# Tuning a minibinder against a DUF5655 protein

Our starting design is a helical minibinder of 69 residues that lies across the strands of a DUF5655 domain-containing protein from Xanthomonadaceae. All structures and binding outcomes here are computed predictions, not laboratory measurements.

Target: MPPVWICPDCGRTFNRANVRHSCGTGDRAAMLANKPANLVALYEELERTAKAYGDIEIVAKDRYALFRTTRIFADVVFMKDVLRLALQLDRVVEHPLFFKTVQDPRGRVQQVAKLHDLAELRAIEPYLRQAHRYATT

Starting binder: DDLIDLLYEGPEPSDVYLFFLSIATDPEFPMSEKVYIAFVDYIKKKYGEGSEEYKEVIKVYNKWKKENQ

Folding the sequences together gives this model.
């Protein structure tokens, strides 16, 4: 079916005009252009993995990307030698790769990992899936 | 600074809170005082000075300021 409304700023489609939304997805190519090749490859696999869960919006800034459904479920920061991955969860999860846990007063949790390679990405992939599920419910 | 842009991308206030706390004081991701102040002011506006959220972010900023002066 044809879209009812296309946001002129970001190109997203909605069933009503002027729907309030998080506008714009940034410039993915610019974000990746000056990053180390190994981090780009890791990011591309992370992105591919998350996209397989369903429709998601990825907002690309110069140093970071936000993975969203109606809410942010993951953020990815390009550091010197690692990707910092933070996952929005509804509970504390203990895993050797999670070096930092942040909670808000309402019980939302962020588990934070620094990923060096594909093996580490695959080790935390189940929690990335859980973060996506939490953001869709 | 692209970090301040986050505040204008329409996130939930809790997303900003959790992002700030998760990245603050990380030596591999230094942030300027301008960025710290922008995030603290955002949390103050969204949650109020009496909130637990504001009390936590101001504590983090004050610790950073002490360690970086």
């Amino acid at each position: 079916m044809p879209p009812v409304w296309i946001c002129p700023d970001c190109g997203r489609t909605f069933n009503r005009a002027n729907v309030r939304h998080s506008c714009g997805t940034g410039d993915r190519a610019a974000m990746l252009a000056n990053k180390p090749a190994n981090l780009v490859a890791l990011y591309e696999e992370l992105e591919r993995t998350a996209k397989a869960y369903g429709d998601i919006e990825i907002v690309a800034k110069d140093r970071y990307a936000l993975f969203r459904t109606t809410r942010i479920f993951a953020d990815v920061v390009f550091m010197k030698d690692v990707l910092r991955l933070a996952l929005q969860l509804d509970r504390v999860v203990e895993h050797p790769l999670f070096f930092k846990t942040v909670q808000d007063p309402r019980g939302r949790v962020q588990q934070v990992a620094k990923l060096h390679d594909l093996a580490e990405l695959r080790a935390i992939e189940p929690y990335l899936r859980q973060a996506h599920r939490y953001a869709t419910t | 600074d692209d970090l301040i842009d986050l505040l204008y991308e329409g996130p939930e206030p809790s997303d900003v809170y959790l992002f700030f706390l998760s990245i603050a004081t990380d030596p591999e991701f230094p942030m300027s005082e301008k960025v710290y102040i922008a995030f603290v002011d955002y949390i103050k506006k969204k949650y109020g000075e009496g909130s637990e959220e504001y009390k936590e972010v101001i504590k983090v900023y004050n610790k950073w300021k002490k360690e970086n002066q």

Binder helix 1 rests against target Y64 and L66. Helix 2 settles its L18 among target V102, D104, R108 and Q110. Around these patches, the binder's acidic side chains pair with target K61, R108 and K114.

Each mutant is built on the best design so far, the template. Mutated residues always belong to the binder, and their contact partners to the target.

## 1. E9D/E28S

Both loop glutamates form salt bridges, E9 with target K61 and E28 with K114. Versus the template, the mutant is predicted to bind worse. The shorter D9 switches to target R12, while S28 has no charge to offer K114. Either lost lysine pairing could be responsible.

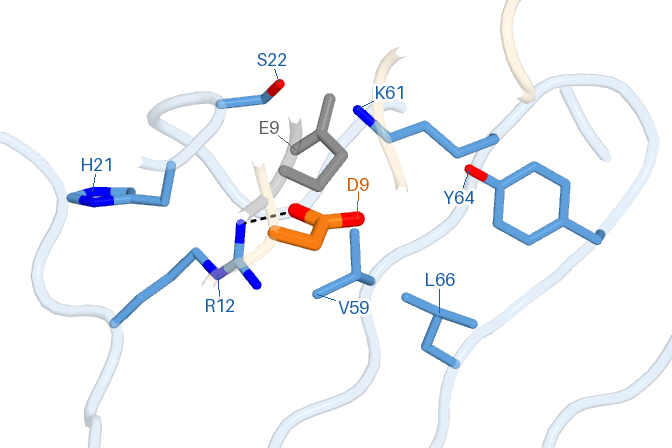
E9D is shown near target R12 and K61, with the old side chain gray, the new one orange and target residues blue. Only one of the repeated predictions is pictured each time, with dashes for its possible hydrogen bonds; the text follows the consensus of the predictions, so the two can differ.

## 2. L18M/I23V

In helix 2, L18 fills the patch around target V102, and I23 leans on R84. With these mutations, modelled binding appears diminished. M18 stays in the patch, but the smaller V23 hardly reaches R84, and binder D15 loses its bridge to target R108. Looser packing may explain the drop.

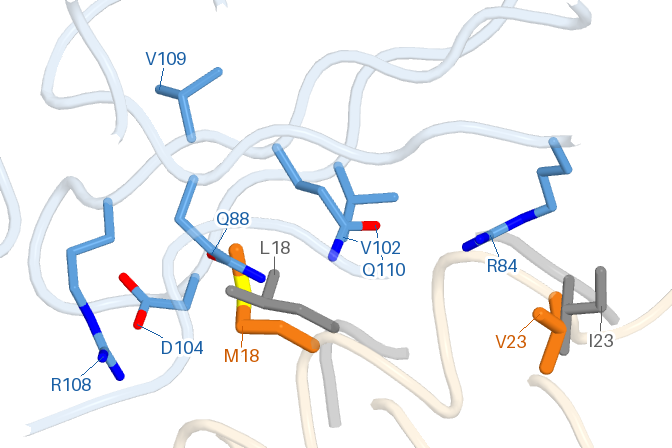
L18M/I23V is shown with target R84, V102 and Q110.

## 3. D5T/S22N/E53F

D5 in helix 1 grazes target K61 and Y64, S22 in helix 2 hydrogen-bonds to R84 and Q110, and E53 in helix 4 meets P105. This mutant is expected to lose a great deal of affinity. N22 and F53 actually add contacts, although T5 has no lasting partner and binder D26 loses target K114. The contacts do not readily explain so large a loss.

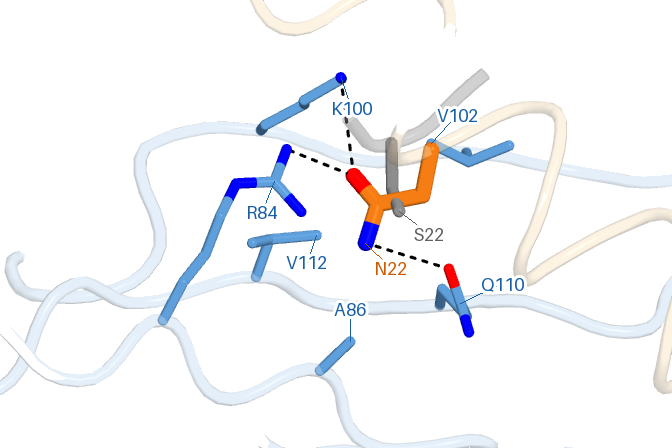
S22N is shown among target R84, K100 and Q110.

## 4. Y17R/F29W

Y17 in helix 2 lies against target D104 and P105, and loop residue F29 against R63, V77 and M79. Predicted recognition is essentially intact, and the template stays. R17 forms a salt bridge with D104 and W29 adds Y64, perhaps offset by binder S22 losing its bond to target Q110.

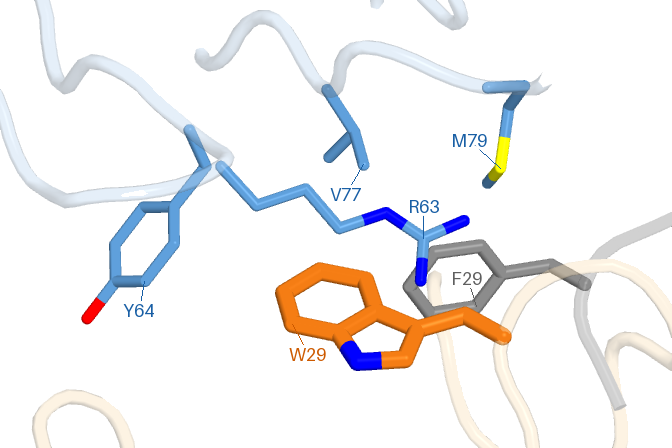
F29W is shown beside target R63, Y64, V77 and M79.

## 5. S14A/Y17F/L18M

Along helix 2, S14 hydrogen-bonds to target R108, Y17 touches D104 and P105, and L18 covers the V102 patch. The combination is computed to be roughly binding-neutral and is not kept. A14 gives up the hydrogen bond, but F17 and M18 retain much of the packing. Methionine thus seems tolerable at 18, at least in this company.

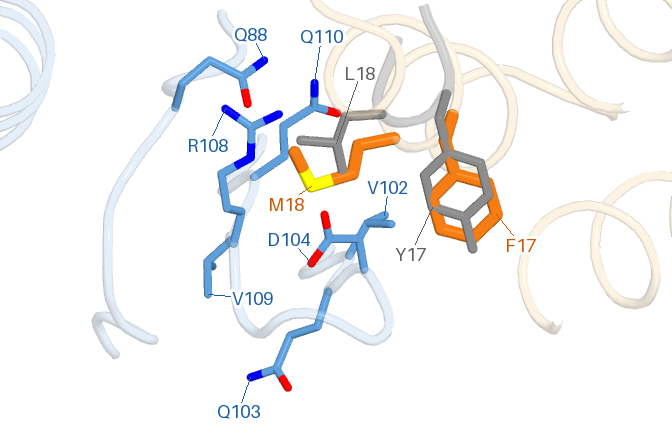
L18M and Y17F are shown with target V102, D104 and R108.

## 6. D2I/S14E/F29R

D2 in helix 1 hydrogen-bonds to the target backbone at D62 and R63, S14 bonds to R108, and F29 touches R63, V77 and M79. These mutations likely make a far looser binder, and no reliable pose is predicted. Isoleucine cannot make D2's side-chain bonds, and arginine would bring positive charge near target R63, but both explanations are conjecture.

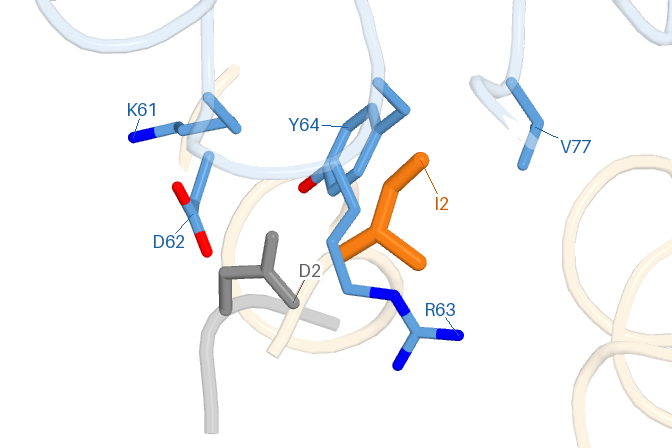
D2I is shown near target D62, R63 and Y64, with the mutant laid onto the template's pose.

## 7. I23L/E52K

I23 contacts target R84, while E52 in helix 4 only brushes P105. The pair is predicted to bind better and becomes the template. L23 reaches V77 as well as R84, K52 rests on P105, and binder D5 gains a salt bridge with target K61. Leucine branches farther from the backbone than isoleucine, which may fit better here, though either mutation could supply the gain.

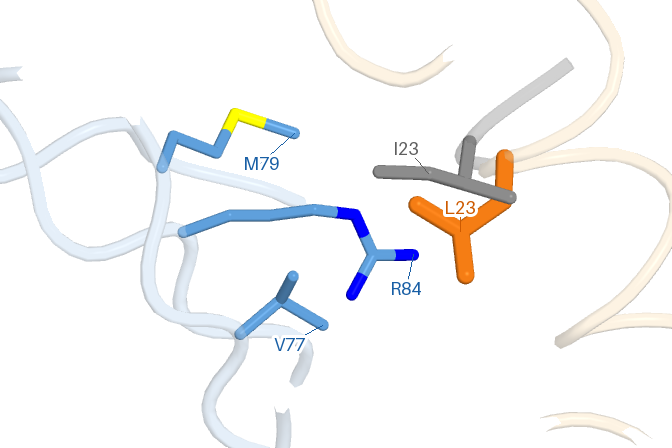
I23L is shown with target V77, M79 and R84.

## 8. S14Y/E53M

S14 bonds to target R108, and E53 sits against P105. Modelled binding appears sharply diminished. Y14 lies on D104 instead of R108, and M53 makes no sustained contact. Since alanine was tolerated at 14 in mutant 5, tyrosine's bulk or the loss of E53 seems a likelier cause than the missing hydrogen bond.

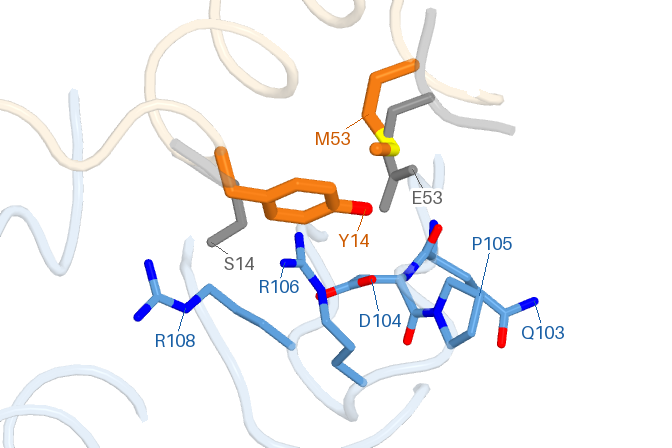
S14Y/E53M is shown around target D104, P105 and R108.

## 9. Y17R/T25E

Y17 touches target D104 and P105, and T25, farther along helix 2, hydrogen-bonds to K100. The mutant is expected to keep about the same affinity, so the template stands. R17 again pairs with D104, possibly compensating for E25, which finds no regular partner.

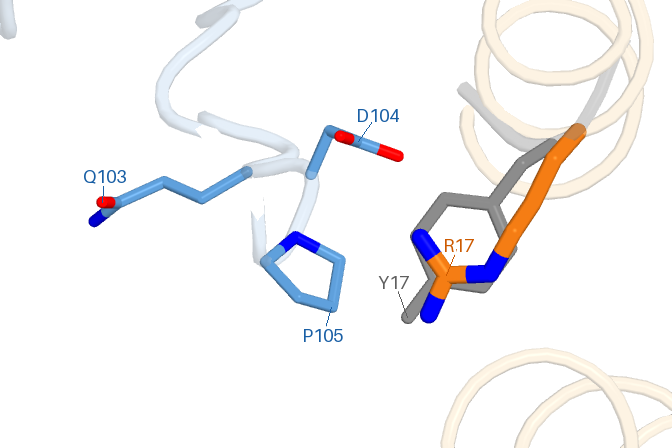
Y17R is shown beside target Q103, D104 and P105.

## 10. L3F/L6F

In helix 1, L3 contacts target R63 and Y64, while L6 touches L66 and makes a backbone hydrogen bond to Y64. Predicted recognition is better, and both mutations join the template. F3 adds V77, and F6 adds packing against Y64 and I72. The larger rings probably cover this mostly hydrophobic surface more fully.

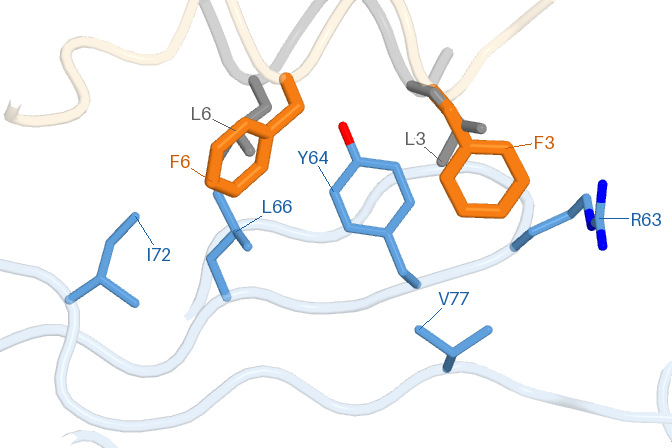
L3F/L6F is shown against target Y64, L66, I72 and V77.

## 11. L21I/E28D

L21 in helix 2 rests on target V102, and E28 pairs with K114. These swaps are about binding-neutral in the prediction, leaving the template unchanged. I21 and D28 keep the same partners, suggesting that hydrophobicity and charge, respectively, matter more here than exact shape.

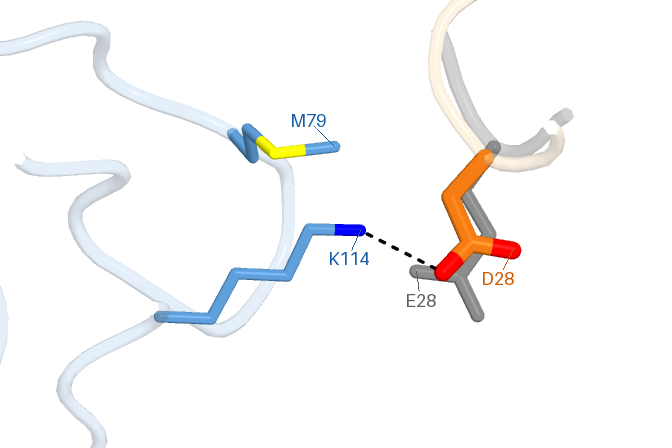
E28D is shown with target M79 and K114.

## 12. F3Y/Y8S/Y17R

F3 touches target R63, Y64 and V77, Y8 in the same helix lies against R20, and Y17 meets D104 and P105. The prediction is a much looser binder. Y3 retains only Y64, S8 contacts R20 and H21, and R17 bonds to the Q103 backbone. Y17R was tolerated twice, so suspicion falls on the added hydroxyl at 3 or the missing ring at 8.

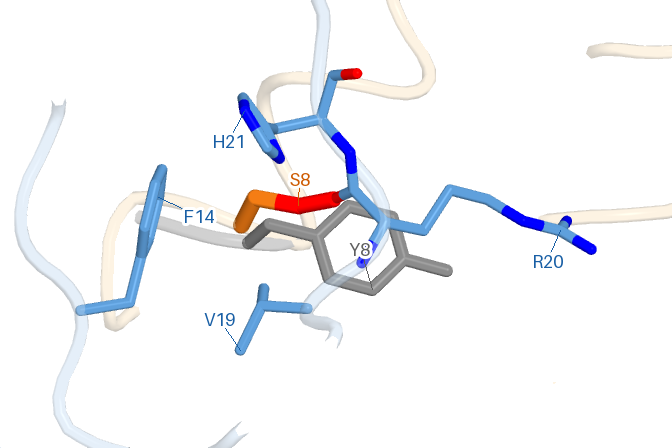
Y8S is shown near target R20 and H21, with the old binder laid onto the new pose.

## 13. D2Y/F19L/S22V

D2 bonds to the backbone of target R63, while in helix 2, F19 touches D75 and S22 bonds to Q110. Versus the template, this mutant is computed to bind worse. Y2 and V22 trade side-chain hydrogen bonds for packing, L19 makes little contact, and binder F6 loses target Y64. The new packing apparently cannot cover those losses.

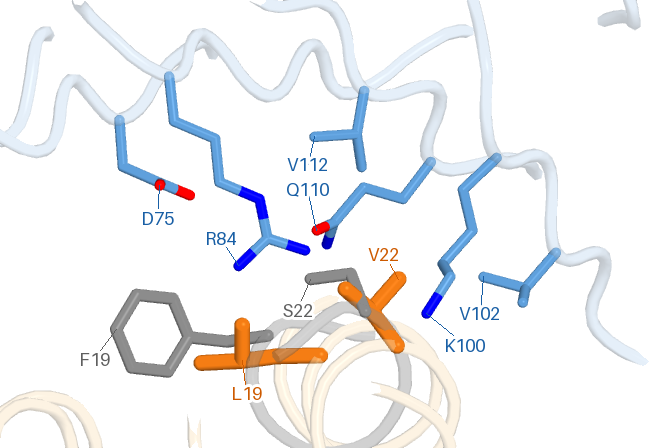
S22V and F19L are shown with target D75, K100 and Q110.

## 14. L18N/L21T

Both leucines touch target V102, with L18 also reaching Q103, D104, R108 and Q110. Predicted binding appears diminished. N18 keeps only V102 and Q110, and T21 just skims K100. Smaller, polar side chains probably leave this patch poorly covered.

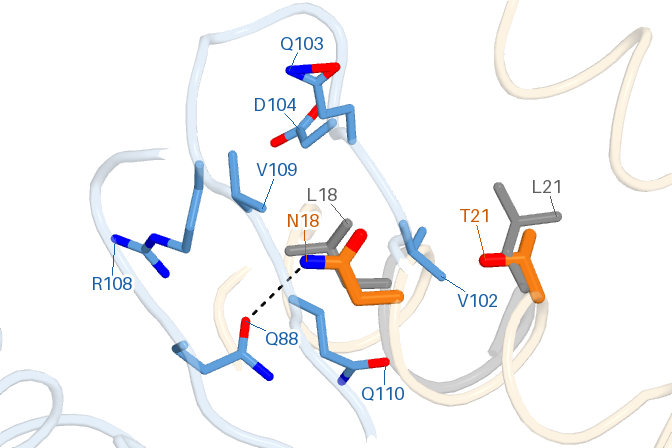
L18N/L21T is shown around target V102, D104 and Q110.

## 15. E9D/L18D

In this template, E9 bridges to both target R12 and K61, and L18 occupies the V102 patch. The mutant is expected to lose affinity heavily. D9 keeps both bridges but sheds its packing. D18 loses most of leucine's contacts and puts a negative charge near target D104, so repulsion plausibly compounds the damage.

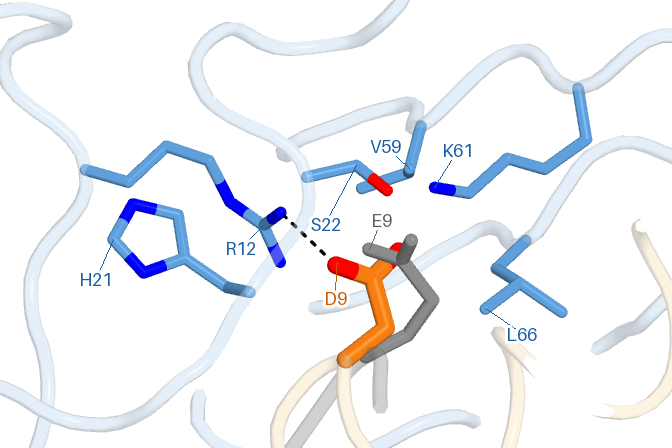
E9D is shown with target R12, K61 and L66.

## 16. Y17W/Y47F

Y17 rests on target D104 and P105, while Y47 in helix 3 scarcely reaches R106. Modelled recognition is far poorer. W17 shifts toward V102 and Q103, binder L18 loses target D104, and F47 has no stable target contact. Tryptophan may crowd L18, though the lost hydroxyl at 47 could also matter.

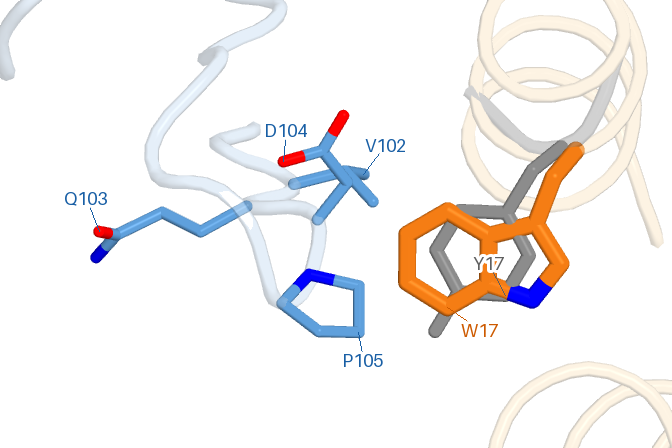
Y17W is shown beside target V102, Q103, D104 and P105.

## 17. D5Y/L18D

D5 touches target K61 and hydrogen-bonds to Y64, and L18 sits against V102 and its neighbors. The pair is predicted to disfavor binding strongly. No dependable pose emerges, so contacts cannot be read. A second large drop with L18D suggests that the patch rejects aspartate, although that mutation is never tested alone.

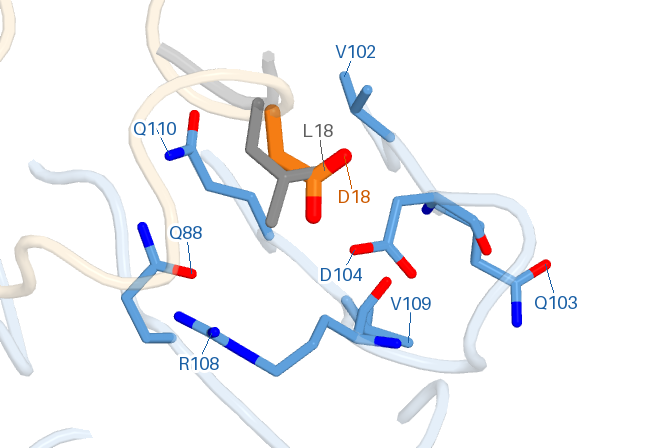
L18D is shown near target V102, D104 and Q110, with the mutant laid onto the template's pose.

## 18. E12S/E28D/P30D

All three positions lie in loops. E12 bonds to target N15 and bridges to R71 and R108, E28 pairs with K114, and P30 has no regular partner. The prediction is a tighter binder, which becomes the template. S12 hydrogen-bonds to R108, D28 keeps K114, and D30 remains unpartnered. Binder S14 and D26 gain contacts with target D104 and F99, respectively. The loops may settle more favorably, but the contacts leave the cause unclear.

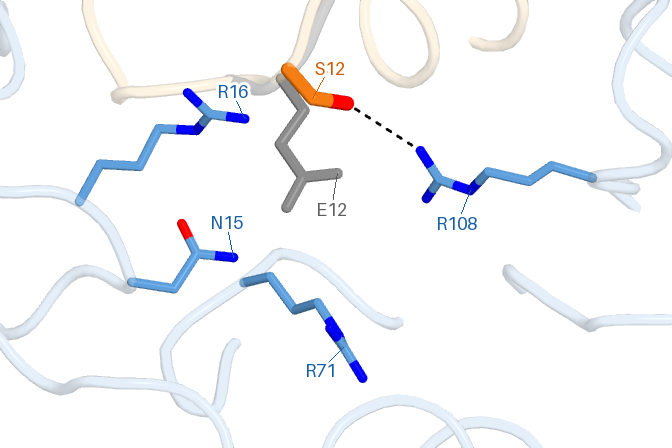
E12S is shown with target N15, R71 and R108.

## What this target wants

The best design is mutant 18, which carries L3F/L6F/E12S/I23L/E28D/P30D/E52K and is predicted to bind far better than the start, with a confidently modelled interface.

Final binder: DDFIDFLYEGPSPSDVYLFFLSLATDPDFDMSEKVYIAFVDYIKKKYGEGSKEYKEVIKVYNKWKKENQ

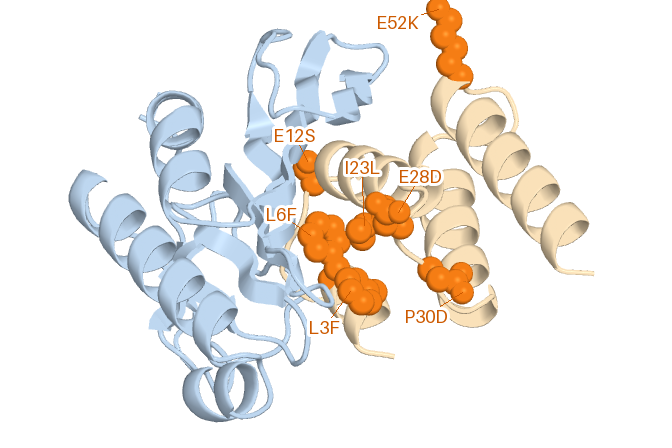
The final complex is shown with the target pale blue, the binder pale orange and side chains that differ from the start as orange spheres.

Because mutations came in groups, lessons about single positions are inferences. The predictions favor two hydrophobic anchors. One is binder F3 and F6, spread over target Y64, L66, I72 and V77. The other is helix 2, with L18 and a nonpolar residue at 21 covering target V102, and L23 against target R84.

Around those anchors, they favor binder acids at 9, 15, 26 and 28 facing target R12, K61, R108 and K114, and small hydrogen-bonding side chains at binder positions 2, 12, 14 and 22. Binder position 17 appears to accept tyrosine, phenylalanine or arginine.

The predictions argue most consistently against a small polar residue at binder position 18, especially aspartate beside target D104. More tentatively, they discourage bulk at binder position 14, tryptophan at 17, tyrosine at 3, and replacing the binder's Y8 or E53.